User: How can a small helical protein grip a surface where greasy side chains lie among charges and exposed loop backbone? The target is a DUF402 domain-containing protein from Caldilineaceae, and the binder has 78 residues.

Target: MPRTLTVVATKADGAWYRTWQAYVERHDANLLVTVGVPGSHTLDRERGDWTMKNYIRAHYWFDRPLNLLEVFAPDGTLVQIYVNVGSLPVLDGDRLTFADYELDVSLEGDGPPRLLDEDEFAAAIERYGYSTEFQAYCRAAAQEALALAASWTPGTAPVVPPLPDSRQP

Starting binder: MKKLKELRKVVEDMFKMFFRARVLAREAGKEMSPKEKEKINKALQSIESALFDFSQEVDQLYKRAKRAEKSSGEDEER

The predicted pose of the binder on its target:
């Protein structure tokens, strides 16, 4: 059976924001790679319970203030490279936690990577009281995210492990 | 107020040094065992959290002091 994790995204104040489960594809000292599968549920503070439509291969570096997602349609077509700016992730048992810092990078099709959610970041500055110095830190992380997306070579579409229905008596 | 301005500058330098520390720790980690890498990464995570908290407190103090100066200056002129 493939190992699974619960991923918990918080906001900068530590409050829960979003949670989902994913399969572990790779785990070494610096990098954790997970795969979320279509049909699984995401619990979201703002959107409620919603169903994941795509395969999401997520890359979490324990020493980088970003995580990179490869988004695959159910047929295996790569749809998007998406990079969140956030805290260095913390893994405790089968729970991975990181804070979302609102800035995101998206690369779709042949276009260049684009920085998104500047208005969401501006609102977060007010809501969470981000200092000017922390804002500059987040923007430096966003520059790392833009560079990473621009140079990223996607992996092959994820292989979906069978659901563990054989766990029944 | 002058010490608060100096402290804000120190906080800026701490974020820059933390960014550099991440890069150096990754390079040094190439010679570390997996367990040593995990310990360093946990330390980096703790430093980031503390630095965020510290920066928030310093910024709040600076903003309060700045408002007090502005209000006092306006009152004196009237």
């Amino acid at each position: 059976m493939p190992r699974t994790l619960t991923v918990v995204a918080t906001k900068a104040d530590g409050a829960w924001y979003r949670t989902w489960q994913a399969y572990v594809e790779r785990h070494d000292a610096n990098l954790l790679v997970t795969v979320g599968v279509p049909g699984s549920h995401t619990l979201d503070r703002e959107r409620g319970d919603w169903t994941m439509k795509n395969y999401i291969r997520a890359h979490y570096w324990f020493d980088r203030p970003l995580n990179l997602l490869e988004v695959f349609a159910p047929d295996g077509t790569l749809v998007q490279i998406y990079v969140n700016v956030g805290s260095l992730p913390v893994l405790d048992g089968d729970r991975l936690t990181f804070a979302d810092y609102e800035l995101d990078v998206s690369l779709e099709g042949d276009g260049p990577p684009r920085l998104l959610d500047e208005d969401e970041f501006a609102a977060a500055i007010e809501r969470y009281g981000y200092s000017t110095e922390f804002q500059a830190y987040c923007r430096a992380a966003a520059q790392e995210a833009l560079a990473l997306a621009a140079s990223w070579t996607p992996g092959t579409a994820p292989v979906v492990p069978p659901l563990p229905d054989s766990r029944q008596p | 107020m002058k010490k608060l301005k100096e402290l804000r500058k120190v906080v800026e330098d701490m974020f820059k040094m933390f960014f550099r520390a991440r890069v150096l720790a990754r390079e040094a980690g190439k010679e570390m065992s997996p367990k040593e890498k995990e310990k360093i990464n946990k330390a980096l995570q703790s430093i980031e959290s503390a630095l965020f908290d510290f920066s928030q407190e310093v910024d709040q103090l600076y903003k309060r002091a700045k408002r007090a100066e502005k209000s006092s200056g306006e009152d004196e002129e009237r």

Advisor: It has to cover nonpolar surface while finding partners for the polar groups it takes out of water. The structures and binding outcomes here are predictions, with no measured affinities behind them. Each mutant is compared with the template, the best design so far.

User: What happens with R8A, E48R, F52N and D59E together?

Advisor: The modelled interface deteriorates sharply, leaving no reliable pose. In the template, Arg8 on helix 1 pairs with target Glu133. On helix 2, Glu48 hydrogen-bonds to target Tyr137 and the Leu88 backbone, Phe52 rests against target Tyr130 and Phe134, and Asp59 meets target Ser131. Losing a salt bridge, reversing a charge and removing a ring could each contribute.

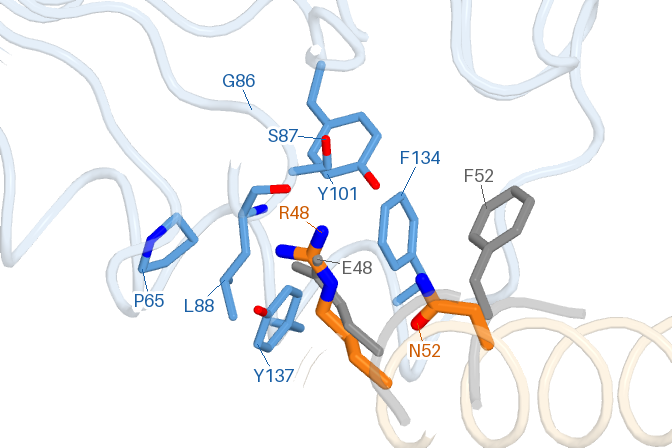
E48R and F52N overlaid on the template's pose near target Leu88, Phe134 and Tyr137, with old side chains gray, new ones orange and target residues blue. Throughout, dashed lines are the polar contacts of just the one model drawn; the text follows the consensus of the predictions, so the two can differ.

User: And R8K alone?

Advisor: The modelled interface improves, and this mutant becomes the template. Lys8 keeps the salt bridge to target Glu133 and also packs against it, so lysine's slimmer tip may fit more comfortably here.

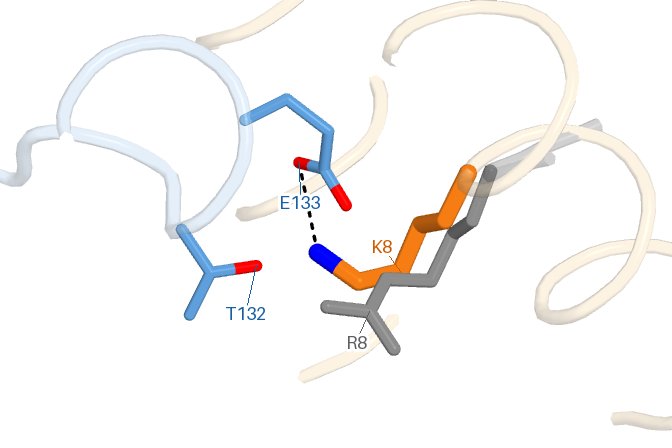
R8K beside target Thr132 and Glu133.

User: What about F15A with E48K?

Advisor: A large deterioration follows, and the model cannot place the binder with confidence. Phe15 on helix 1 lies across target Glu133, Phe134 and Tyr137, a span alanine cannot cover. Lysine at binder position 48 cannot accept hydrogen bonds as glutamate does. Either loss could be responsible.

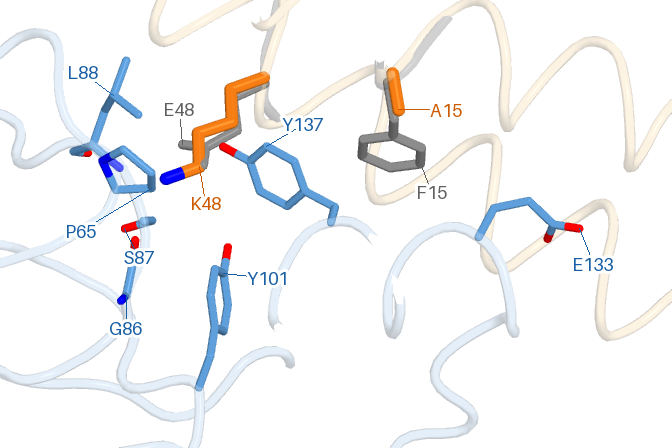
E48K and F15A overlaid on the template's pose near target Leu88, Glu133 and Tyr137.

User: Suppose the replacements are F15L, F18L, Q56E and D59S?

Advisor: The modelled interface deteriorates badly, with no dependable pose. The template's Phe15 and Phe18 both contact target Tyr137, and leucine lacks their flat faces. Gln56 on helix 2 hydrogen-bonds to the backbone of target Tyr128 and Ser131, but glutamate cannot donate such bonds. Binder position 59 also shortens, so the cause stays unresolved.

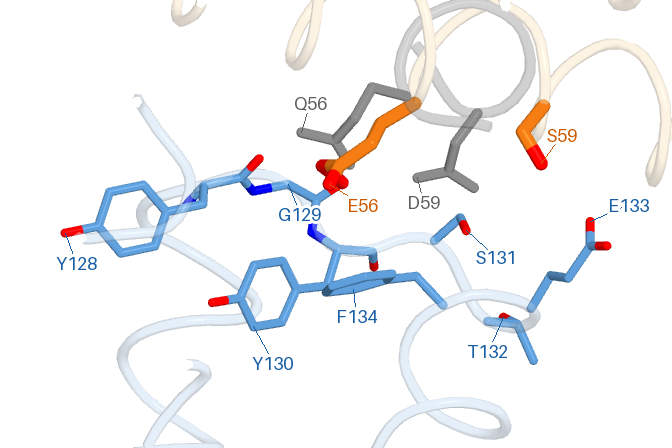
Q56E and D59S by the target stretch from Tyr128 to Phe134.

User: What does L44E do?

Advisor: It makes the modelled interface deteriorate severely. Leu44 on helix 2 only grazes target Asp63 and Leu88, but glutamate puts a negative charge near that aspartate. Binder Arg22 also loses its salt bridge to target Glu144, and binder Glu48 its packing on Tyr137. Repulsion probably unsettles the neighbourhood, showing how a lightly engaged position can still matter.

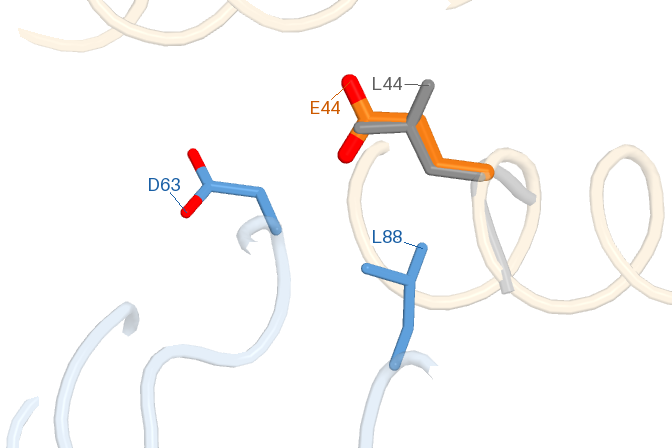
L44E near target Asp63 and Leu88.

User: How do V23K and D59E fare?

Advisor: Together they improve the modelled interface, and both enter the template. Val23 on helix 1 has no stable contact, whereas lysine brushes target Glu144, a plausible electrostatic benefit. Glu59, like the aspartate, sits against target Ser131 near Glu133. The gain comes even though binder Ser55 and Gln56 lose hydrogen bonds to Ser131.

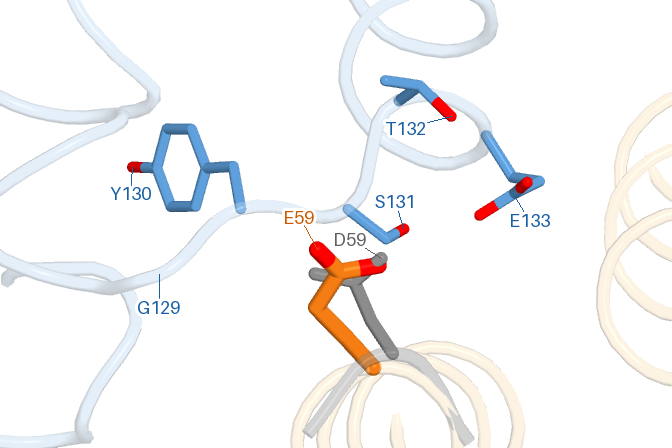
D59E near target Ser131 and Glu133.

User: What comes of K8E, K37N, E48M and F52W?

Advisor: The modelled interface deteriorates drastically, and no convincing pose emerges. Binder position 8 now carries the same charge as its partner, target Glu133, and methionine cannot reproduce Glu48's hydrogen bonds. On helix 2, the template's Lys37 contacts target Ala29, while Phe52 fits against target Ala12, Tyr130 and Phe134, where tryptophan may be bulky. None can be singled out.

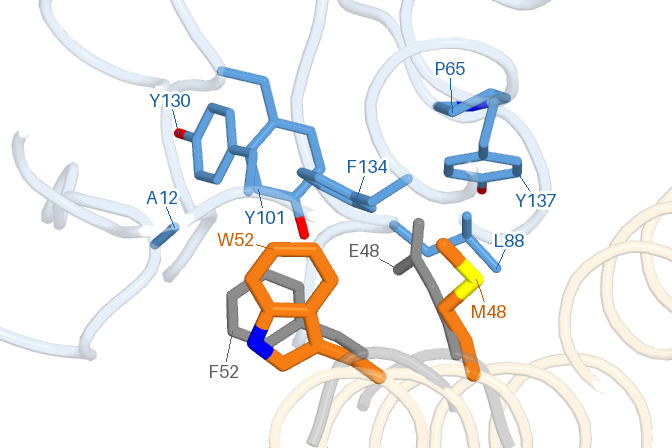
F52W and E48M overlaid on the template's pose near target Ala12, Leu88, Phe134 and Tyr137.

User: And V11I with F18H?

Advisor: Here the modelled interface deteriorates. On helix 1, Ile11 meets target Glu133 just as valine does, but His18 only skims target Tyr137 and Leu88, where phenylalanine packs on the tyrosine. The smaller, more polar ring is the likelier cause, and binder Ser55 and Gln56 regaining their bonds to target Ser131 does not compensate.

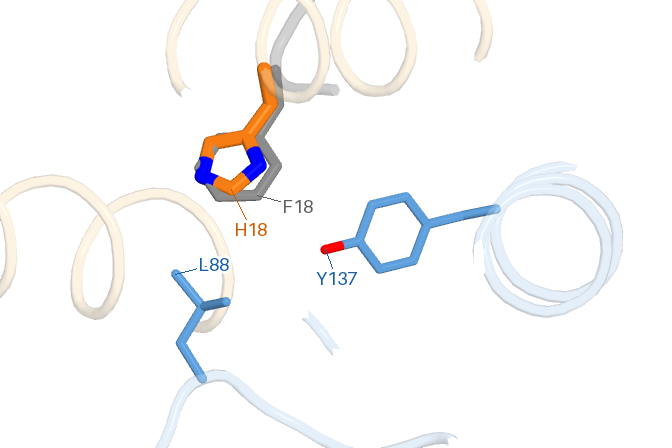
F18H beside target Leu88 and Tyr137.

User: What about F18I, F19V, Q45G and F52W?

Advisor: The deterioration in the modelled interface is large. Ile18 scarcely reaches target Tyr137, while Val19 on helix 1 keeps that contact but loses target Ala140 and Ala141. On helix 2, glycine gives up Gln45's hydrogen bonds to the backbone of target Phe62 and Pro89, and Trp52 trades target Tyr130 for Asp13. Binder Arg22 also leaves target Asp63 and Glu144 for Tyr137. The damage may be cumulative.

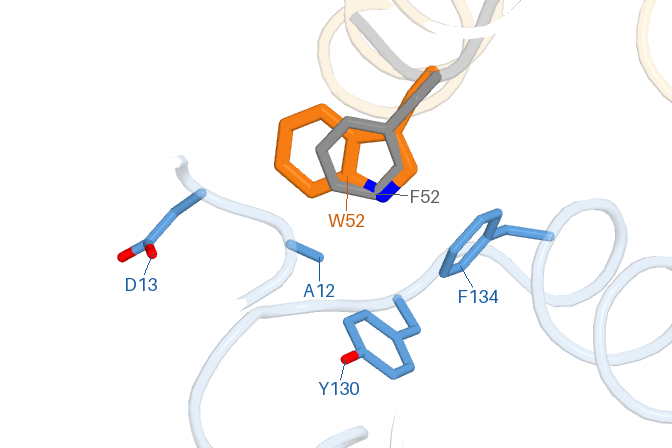
F52W among target Ala12, Asp13, Tyr130 and Phe134.

User: How does the combination P34D, K37I, S49A and S55D turn out?

Advisor: The modelled interface improves, and these helix 2 replacements all carry forward. Asp34 sits against target Ala29 more fully than proline, and Ile37 keeps lysine's contact there. Position 49 stays clear of the target, though alanine generally favors helices. Asp55 hydrogen-bonds to target Ser131, which serine only brushes, despite nearby Glu133. Elsewhere, binder Phe18 gains target Leu88 and binder Lys42 bonds to the target's Leu91 backbone. The credit cannot be divided.

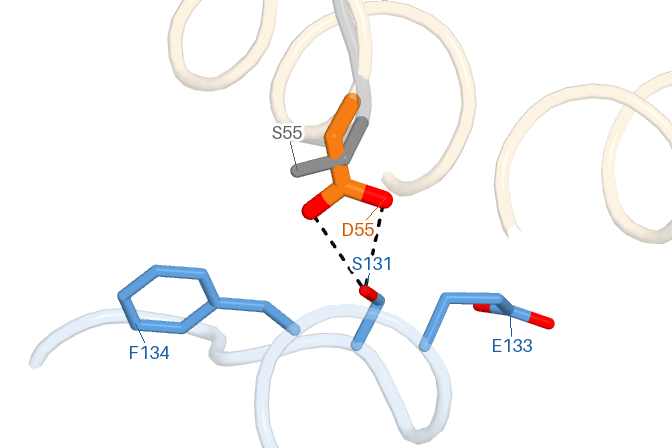
S55D near target Ser131, Glu133 and Phe134.

User: What happens with F19V and Q56I?

Advisor: The modelled interface is essentially unchanged, so the template stays. Val19 again loses target Ala140 and Ala141, and Ile56 cannot make glutamine's bonds to the backbone of target Tyr128 and Gly129. Binder Lys23 gains a salt bridge to target Glu144, which may offset this, or the lost contacts may matter little.

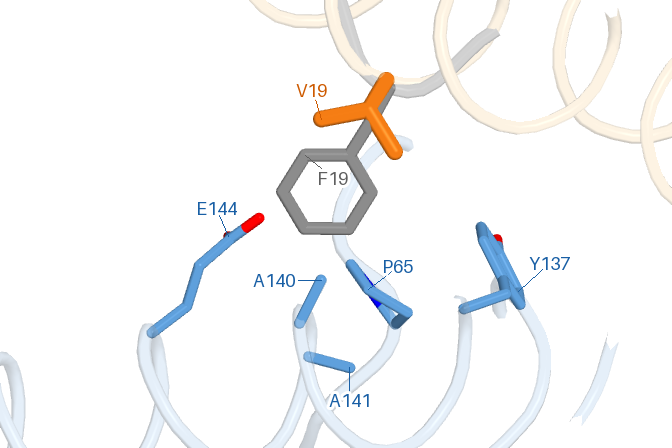
F19V near target Tyr137, Ala140, Ala141 and Glu144.

User: And the reversal E59D?

Advisor: The modelled interface holds steady, and the template keeps Glu59. Either acid lies against target Ser131 near Glu133. This suggests that V23K supplied the earlier joint gain, although the surrounding sequence has since changed.

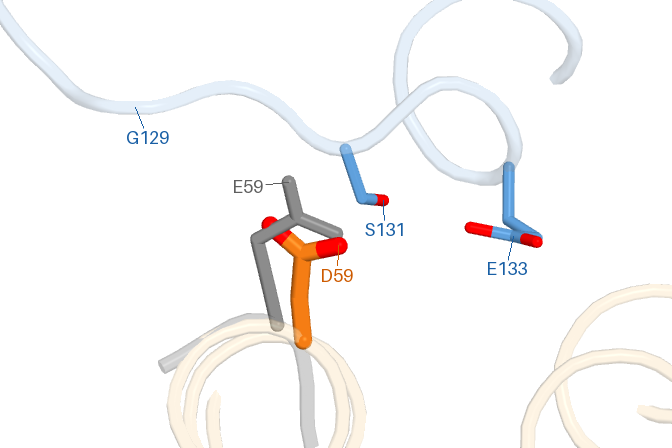
E59D near target Gly129, Ser131 and Glu133.

User: What do F19L, I37G, E48Q and E59Q give?

Advisor: They give a modelled interface that deteriorates. Leu19 retains only target Tyr137, and Gly37 loses target Ala29. Gln48 bonds to target Tyr101 instead of Tyr137 and the Leu88 backbone, while Gln59 stays on Ser131 without the like charge. Backbone bonds from binder Arg22, Lys42 and Gln56 also disappear. Since valine is tolerated at binder position 19, positions 37 and 48 are the stronger suspects.

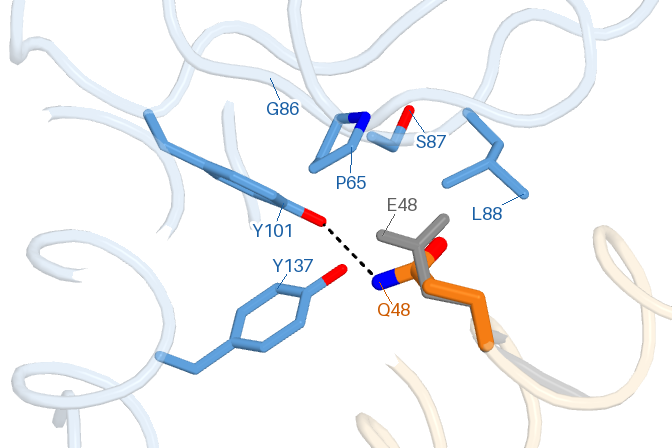
E48Q near target Ser87, Leu88, Tyr101 and Tyr137.

User: What about Q45E alone?

Advisor: With that replacement the modelled interface deteriorates. Binder Gln45 bonds to the backbone of target Phe62 and Pro89 and packs against Leu88 and Val90; glutamate keeps only Val90. Binder Lys42 also loses its bond to target Leu91. The shapes are similar, so the likely problem is exchanging an amide donor for a charge facing backbone carbonyls.

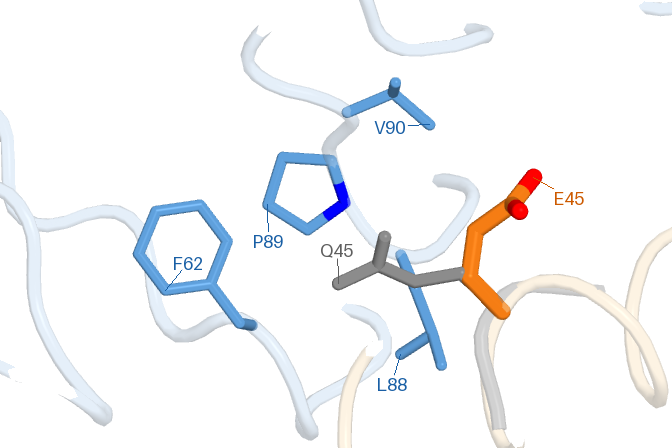
Q45E among target Phe62, Leu88, Pro89 and Val90.

User: Does E12K change anything?

Advisor: The modelled interface stays about the same, and the replacement is not kept. At this helix 1 position, both side chains lie against target Glu133. Lysine forms no salt bridge, so a nearby opposite charge seems insufficient by itself.

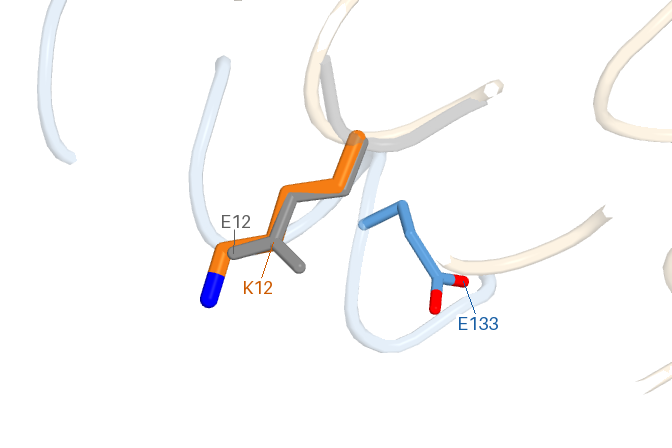
E12K beside target Glu133.

User: And E48D?

Advisor: There is no appreciable change in the modelled interface, and Glu48 stays. Aspartate keeps the packing and backbone bond to target Leu88 but loses Ser87 and Tyr137, while binder Lys42 loses target Leu91. A carboxylate reaching the Leu88 backbone may be what counts, although the nonacidic alternatives all come with other replacements.

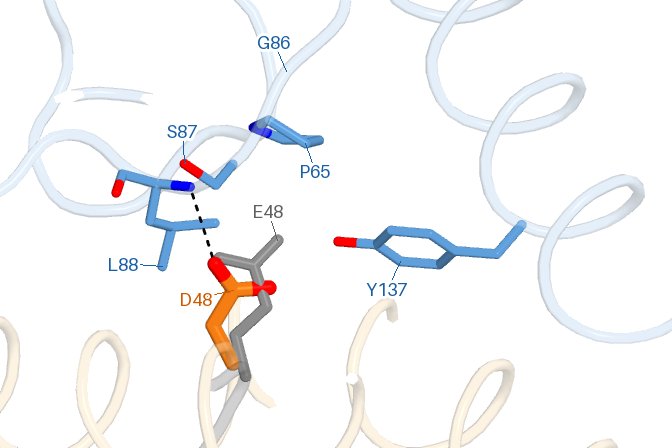
E48D near target Ser87, Leu88 and Tyr137.

User: What does F19W do?

Advisor: It leaves the modelled interface level with the template, which keeps Phe19. Tryptophan adds target Pro65 and Glu144 to phenylalanine's contacts with Tyr137, Ala140 and Ala141. The contacts do not explain why this brings no gain.

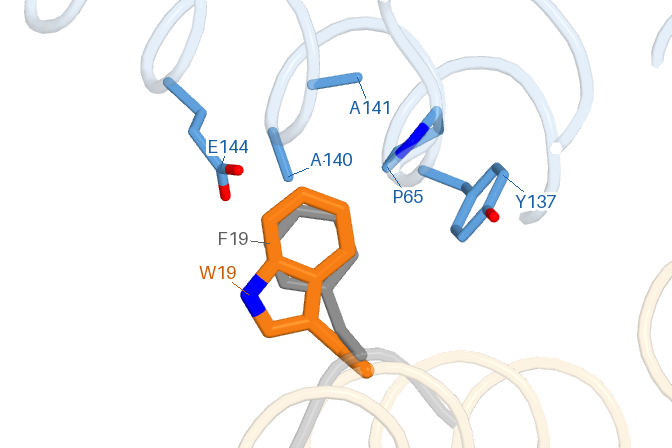
F19W among target Pro65, Tyr137, Ala140, Ala141 and Glu144.

User: Which design is best overall?

Advisor: It is the one carrying R8K, V23K, P34D, K37I, S49A, S55D and D59E. Its modelled interface is greatly improved over the start and is predicted with confidence.

Final binder: MKKLKELKKVVEDMFKMFFRARKLAREAGKEMSDKEIEKINKALQSIEAALFDFDQEVEQLYKRAKRAEKSSGEDEER

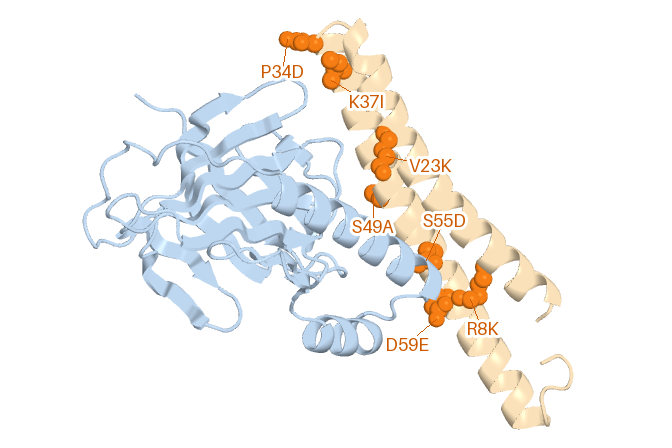
The final complex, with the target pale blue, the binder pale orange and side chains differing from the start as orange spheres.

User: So what does this target want from a binder?

Advisor: The predictions favor phenylalanines at binder positions 15, 18 and 52, covering target Phe134, Tyr137 and Leu88, though these are only tested in combinations. Around them, they favor binder Gln45 and an acid at 48 to hydrogen-bond with the target's loop backbone. Binder Lys8 suits target Glu133, while binder Arg22 and Arg26, never varied, pair with target Glu144 and Asp63, and Lys23 adds positive charge nearby. Binder Asp34 and Ile37 against target Ala29, and Asp55 bonding to Ser131, are favored as part of a group.

Binder positions 12, 19, 56 and 59 appear more forgiving. The clearest things to avoid are negative charges at binder position 44, beside target Asp63, and at 45, facing the backbone. Mutants that replace the central phenylalanines or remove the acid at 48 also consistently fare worse in the predictions.